# Designing a minibinder against a DUF4019 domain-containing protein

Let's begin with a tryptophan, the only aromatic residue in our site. It sits on a strand of the target, a DUF4019 domain-containing protein, with a helical surface nearby.

Here is the target: MALLAAACGVKENMELAGQEVESFHSQYDKQDYPAIWRTTSREFRKVTTEKDFERLLVAIRTKLGAVKSSEQSGWQANTNNGVSTVVINTKTSFEKGDGIETFTFVKEGEGLKLLGYNINSDALIYN

And here is our 82-residue starting minibinder: NNPDEVDVLLEGEVERIAPGVYEGWSRLIVNGEDEFDFRLRIDHGIWTVTLLDPDQPATSELASQLDAIRFTFEMAAERLAQ

The predicted pose of the binder on its target:
């Protein structure tokens, strides 16, 4: 049981990460960017402000619209020196175009917090 | 350094290639040293896994992580089906 603790932690973190991606998209669709900001990690907040992050989300929402569907097709769960992170890659269809998103989460306490968000989409360039 | 701590990286990618059929890969790296690479397939609920180097000795760490490997791949495939 104790020897399998790392495997149980990976499973828990993967479940939590999937839920956090779904929550992110729900809040994004509602344009509830303050709610998304409240899920950001301590480390994320050292490198960006709420104002700058919300401005980015507004720009994406304007150019791409709401999420129509999203597929979580890639993952990486890492535990190193007691620090757990999860990366989720998605292929997401928006109302006005498609994008590939990368979500990075870090474990803080019993929950996962957003450590990074990236999106690659031709529609952000041309819309 | 905690002697009871094991550093684990588990990653993978999955694609739906047909309705009910998913294929992908997974990689397990233990303590930055031992790497295990897998091909994985789910075909209408039937799960298979192939270790890319079939002569690679199984270790107790690989055995302890097999459940997580299956779970993460199955969960990702389930999310593709949504």
């Amino acid at each position: 049981m104790a020897l399998l603790a790392a495997a149980c932690g990976v499973k828990e973190n993967m479940e939590l990460a999937g839920q956090e991606v779904e929550s992110f998209h729900s809040q994004y669709d509602k344009q509830d960017y303050p709610a998304i900001w409240r899920t950001t990690s301590r480390e994320f907040r050292k490198v960006t402000t709420e104002k700058d992050f919300e401005r980015l989300l507004v720009a994406i929402r304007t150019k791409l619209g709401a999420v129509k569907s999203s597929e979580q097709s890639g993952w990486q769960a890492n535990t190193n020196n007691g620090v757990s992170t999860v990366v989720i890659n998605t292929k997401t269809s928006f109302e006005k175009g498609d994008g590939i998103e990368t979500f990075t989460f870090v474990k803080e306490g019993e929950g996962l917090k957003l450590l990074g968000y990236n999106i690659n989409s031709d529609a952000l360039i041309y819309n | 350094n905690n002697p009871d701590e094991v550093d684990v990286l588990l990653e993978g990618e999955v694609e739906r290639i047909a309705p009910g059929v998913y294929e992908g890969w997974s990689r397990l790296i233990v303590n930055g040293e031992d790497e295990f690479d897998f091909r994985l397939r789910i075909d209408h609920g039937i799960w298979t896994v192939t270790l890319l180097d079939p002569d690679q000795p199984a270790t107790s760490e690989l055995a302890s992580q097999l459940d997580a490997i299956r779970f993460t791949f199955e969960m990702a495939a389930e999310r593709l089906a949504q």

That tryptophan is W75. The binder's first strand pairs with the target's strand through backbone hydrogen bonds to S73, W75, A77 and T79, while its helix rests against target A7, K11, M14 and E15.

Every structure and effect we discuss is computed, and none has been confirmed by experiment. Each trial mutates the current lead, the best design so far.

## 1. D7E, E11W, M75N

These mutations are expected to reduce affinity sharply. Originally, binder D7 and E11 hydrogen-bond to target N81 and Q76, and binder M75 lies against target M14 and E15. The variant cannot be placed reliably, so we cannot tell which change matters.

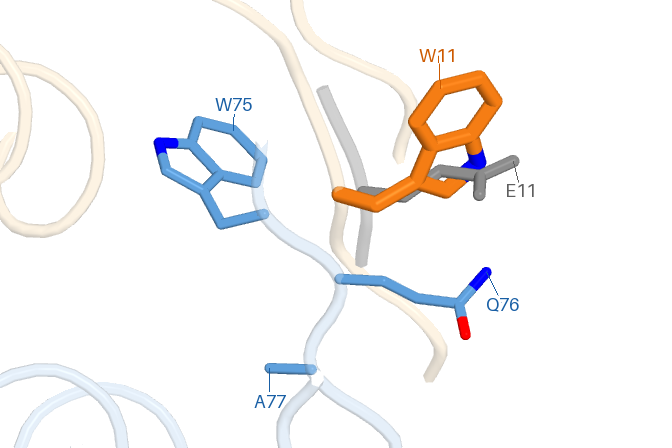
Binder mutation E11W, with the old side chain gray, the new one orange, and target W75, Q76 and A77 blue. Dashes in these pictures mark polar contacts in a single prediction; the description keeps to bonds found in a majority of the models.

## 2. D7N, E13D, F71S

We expect this set to reduce affinity. It neutralizes the binder's loop aspartate near target N81, shortens a strand residue that only grazes the target, and removes a ring from target K11. Lost packing may contribute, but the new pose is uncertain.

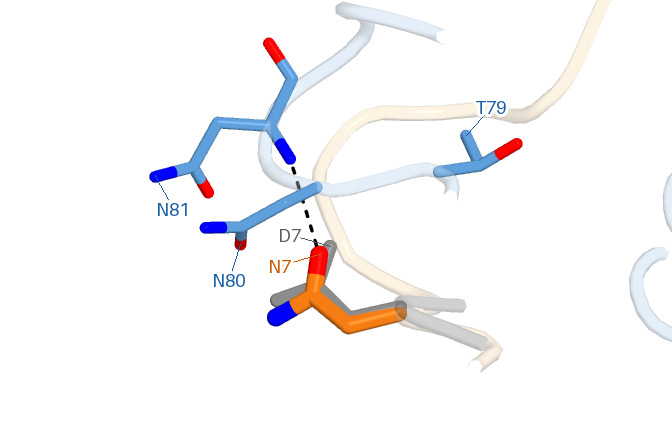
Binder mutation D7N beside target T79, N80 and N81.

## 3. V8N, L10F, L80S

Here affinity is expected to fall steeply. Binder V8 and L10 pair with target T79 and A77, and binder L80 touches target E71 and S73. Asparagine generally suits strands less well than valine, though without a dependable pose that explanation is a guess.

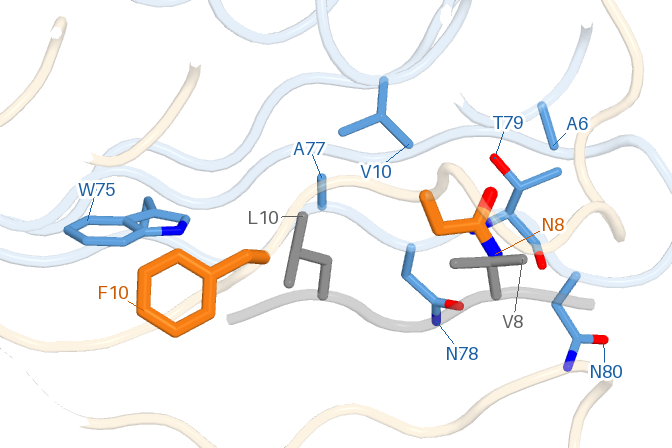
Binder mutations V8N and L10F, laid onto the earlier pose, near target V10, W75, A77 and T79.

## 4. V8T, V14I

This pair is expected to enhance affinity, and it becomes the current lead. Both strand positions keep their backbone hydrogen bonds. Binder T8 adds packing against target A6 and V10, and I14 now leans on target S73 as well as W75. Both side chains remain beta-branched, so they plausibly preserve the strand while improving its fit.

Elsewhere, binder L10 gains contact with target M14 and W75, and binder Y22 hydrogen-bonds to target E71, while binder M75 loses its packing.

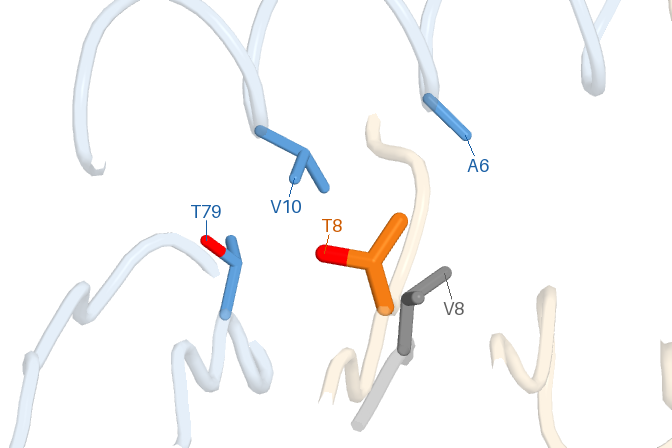
Binder mutation V8T with target A6, V10 and T79.

## 5. E11K, A68V, R79Q

Together these are expected to reduce affinity. Binder K11 still touches target Q76, and V68 gains packing against target A7 and V10, but Q79 gives up the arginine's contact with target E15. Hydrogen bonds from binder Y22 to target E71 and binder S26 to target W75 also disappear, perhaps outweighing the gains.

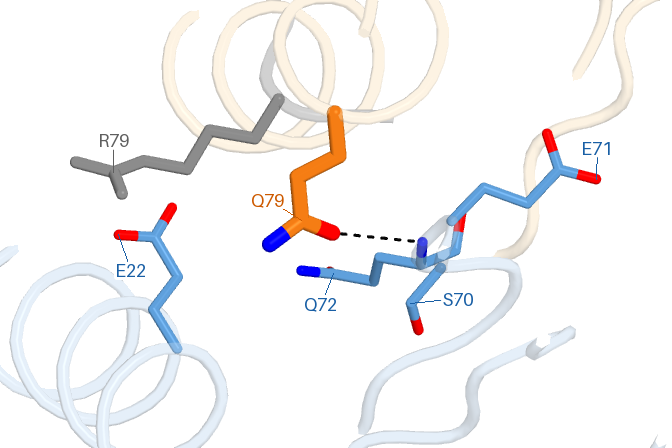
Binder mutation R79Q, with the old binder laid onto the new pose, near target E22, S70, E71 and Q72.

## 6. S26K, I69V, Q82I

A large reduction in affinity is expected. In the current lead, S26 on the binder's second strand hydrogen-bonds to target W75, helix residue I69 meets target L3, and terminal Q82 skims target E22. Lysine may be too long to replace that serine, but we have no trustworthy pose to check.

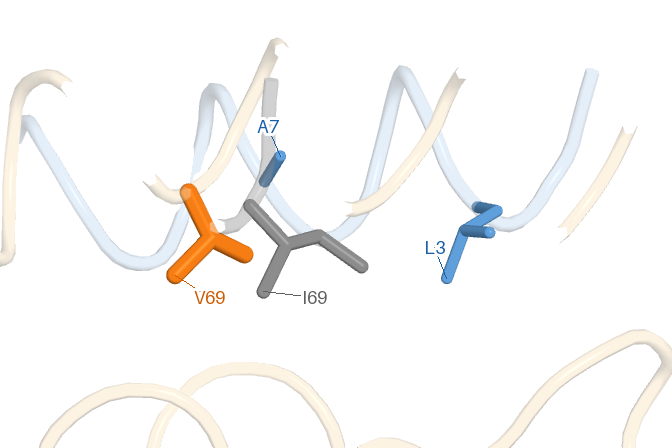
Binder mutation I69V, laid onto the earlier pose, beside target L3 and A7.

## 7. E13R, S26T

These mutations are expected to reduce affinity greatly. Binder R13, like the glutamate, hardly engages the target. T26 loses the hydrogen bond to target W75 despite keeping a hydroxyl, and binder L40 also leaves that ring. Perhaps the extra methyl group fits poorly here.

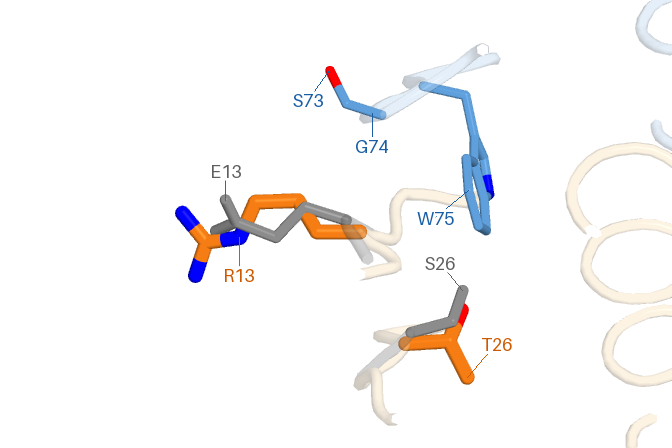
Binder mutations E13R and S26T with target S73, G74 and W75.

## 8. D7M, I69L

We expect much lower affinity from this pair. Binder M7 loses the aspartate's hydrogen bond to the backbone of target N81, and L69 lets go of target L3. Both the loop's polarity and the helix side chain's shape may matter, but we cannot separate them.

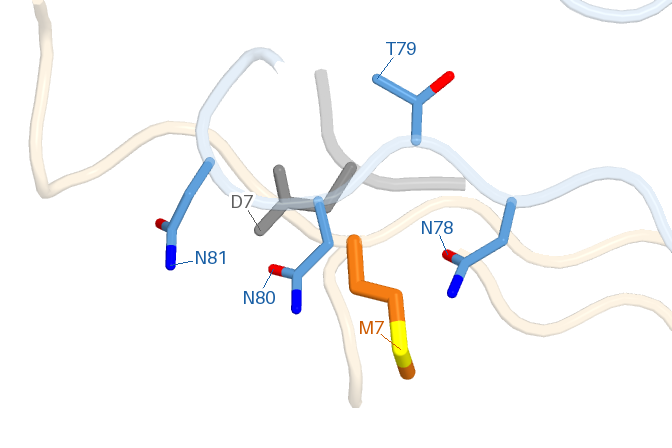
Binder mutation D7M alongside target N78, T79, N80 and N81.

## 9. L9R, E13N, F36W

This combination is expected to reduce affinity. Binder R9 retains contact with target Q76 and N78, and N13 stays peripheral, but W36 on the third strand loses target L3. The pose shifts and binder L10 leaves target M14 and W75, possibly to accommodate the larger ring.

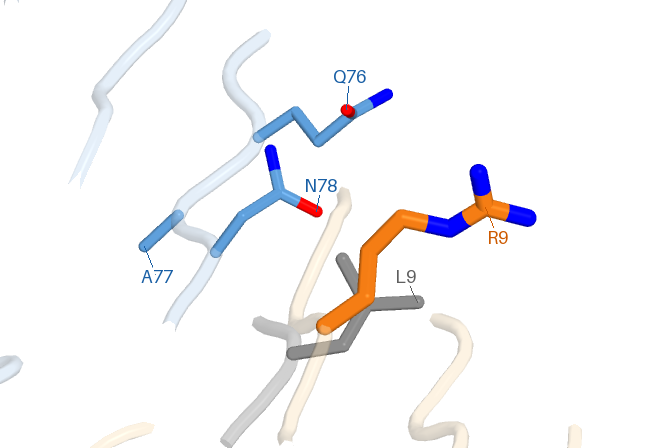
Binder mutation L9R with target Q76, A77 and N78.

## 10. E5D, I14V, S26A

Affinity is expected to drop substantially. Binder D5 loses a faint loop contact with target G82, and V14 keeps its backbone bond but stops packing against target S73. Binder A26 has no hydroxyl to offer target W75, a plausible part of the cost.

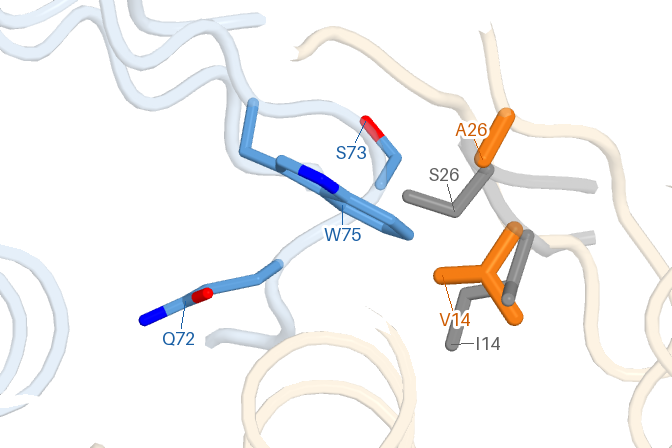
Binder mutations I14V and S26A near target Q72, S73 and W75.

## 11. E5A, I69K

The pair is expected to reduce affinity severely. Binder E5 only brushes the target, whereas I69 sits against target L3. A charge at that hydrophobic contact is the likelier problem, although the variant has no clear pose.

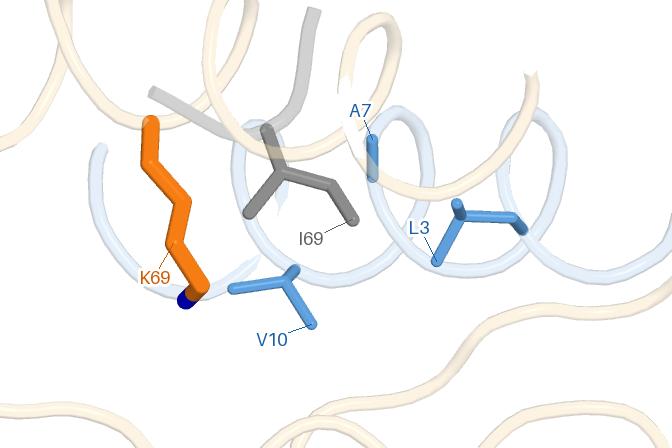
Binder mutation I69K, laid onto the earlier pose, with target L3, A7 and V10.

## 12. I14F, F71D

Expected affinity falls far below the current lead's. Binder I14 fits against target S73 and W75, where phenylalanine might crowd the pairing. Binder F71 scarcely reaches target K11, but aspartate could weaken the binder's helix. No reliable pose settles the matter.

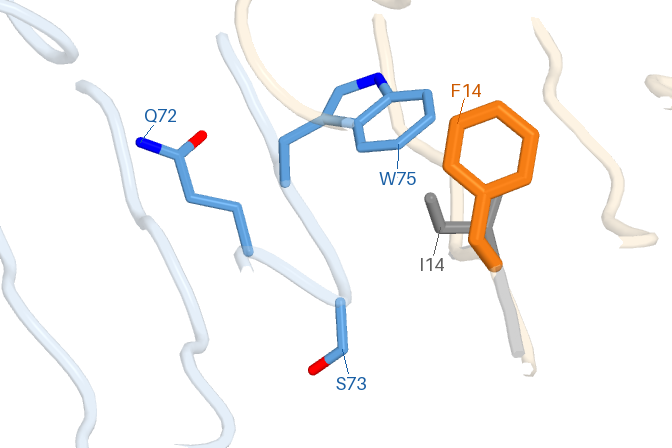
Binder mutation I14F beside target Q72, S73 and W75.

## 13. E13Y, T72D

We expect these to reduce affinity strongly. Yet binder Y13 remains marginal, and D72 touches target K11 just as threonine does. The contacts do not explain this result.

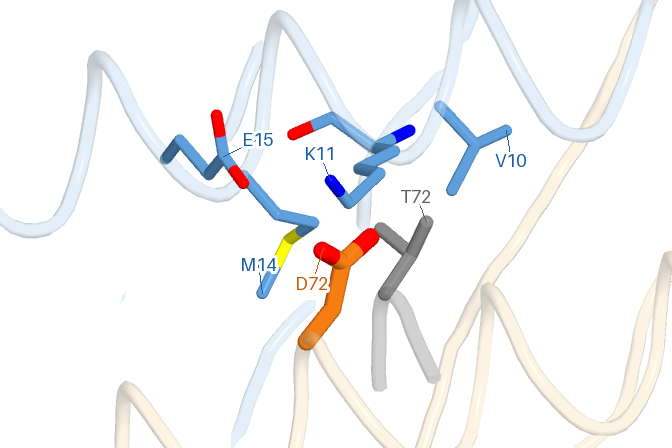
Binder mutation T72D, with the old binder laid onto the new pose, near target V10, K11, M14 and E15.

## 14. E5D, S26A

This pair is expected to reduce affinity sharply, even with binder I14 retained. No convincing pose emerges. Since binder E5 has so little contact, suspicion falls on removing the serine's hydrogen bond to target W75, though S26A is never tested alone.

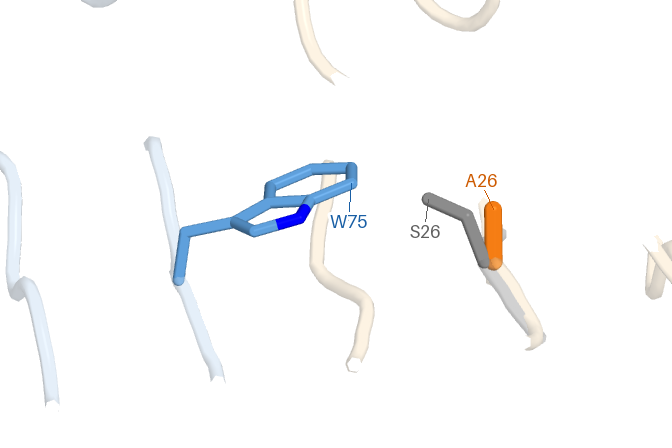
Binder mutation S26A next to target W75.

## 15. N1E, G12L, A68V

A major loss of affinity is expected. Binder N1 makes no lasting contact, and A68 lightly touches target L4 and A7. Binder G12 pairs with the backbone of target W75, where a leucine side chain might not fit. The pose is too uncertain to confirm that.

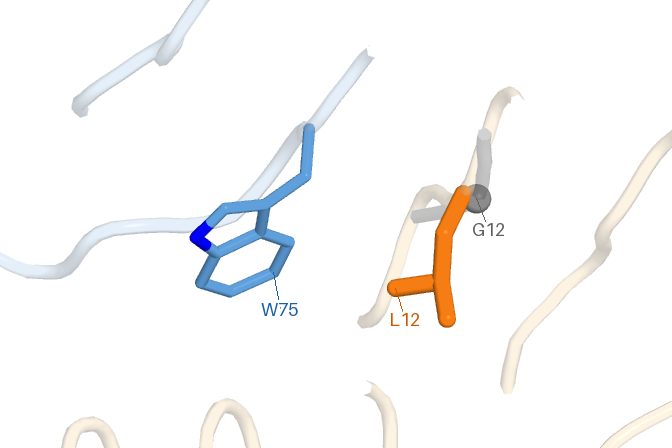
Binder mutation G12L with target W75.

## 16. L10F, E11I, L80I

These mutations are expected to enhance affinity greatly, and we carry them all forward. Binder F10 keeps its backbone bond to target A77 and its packing on W75, but leaves V10 and M14. Binder I11, a good strand former, still lies against target Q76. Binder I80 leaves target Q72 and W75 and just grazes L3.

The pose shifts, bringing binder V6 and V30 onto target L3 and breaking the bond from binder S26 to target W75. The gain may come from this overall repacking. L10F also appears in the unfavorable third trial, so we cannot credit it alone.

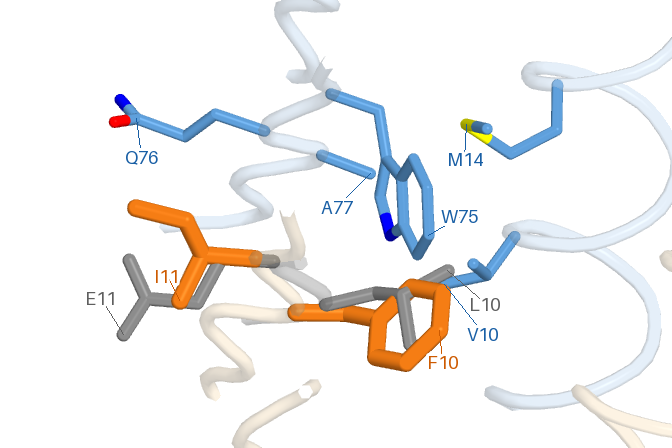
Binder mutations L10F and E11I with target V10, M14, W75, Q76 and A77.

## What this target wants

The best design comes from trial 16 and carries V8T, L10F, E11I, V14I and L80I. Its interface is confidently modelled, and its predicted affinity is far above the starting design's.

Here is its sequence: NNPDEVDTLFIGEIERIAPGVYEGWSRLIVNGEDEFDFRLRIDHGIWTVTLLDPDQPATSELASQLDAIRFTFEMAAERIAQ

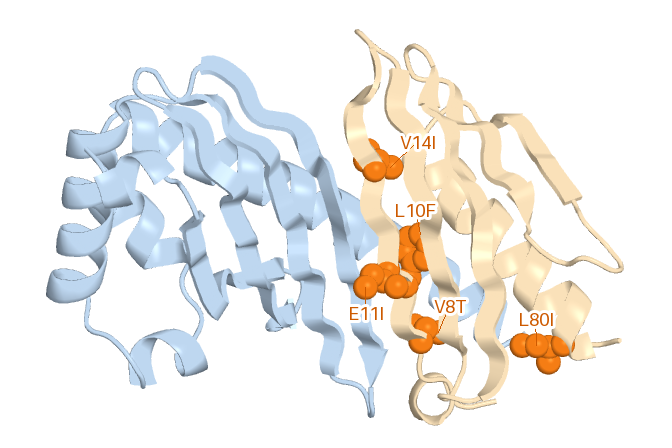
The final complex, with the target pale blue, the binder pale orange, and side chains that differ from the start as orange spheres.

The predictions favor a paired strand, with binder T8, F10, G12 and I14 bonding to the backbone of target T79, A77, W75 and S73. They favor beta-branched residues at binder positions 8, 11 and 14, glycine at 12, and aspartate at 7 to reach target N81.

Around that strand, they favor hydrophobic cover. Binder F10, I14, L40 and W47 surround target W75, while binder V6, V30 and F73 cover target L3, and binder I69 meets target K11 and M14. Target E71 takes polar partners, forming a salt bridge with binder R16 and a hydrogen bond with Y22.

The cautions are tentative, because mutations always come in groups. In the binder, the predictions argue against bulky replacements at 12 and 14, new charges at 69, 71 and 72, and replacing S26, at least while it bonds to the target's tryptophan.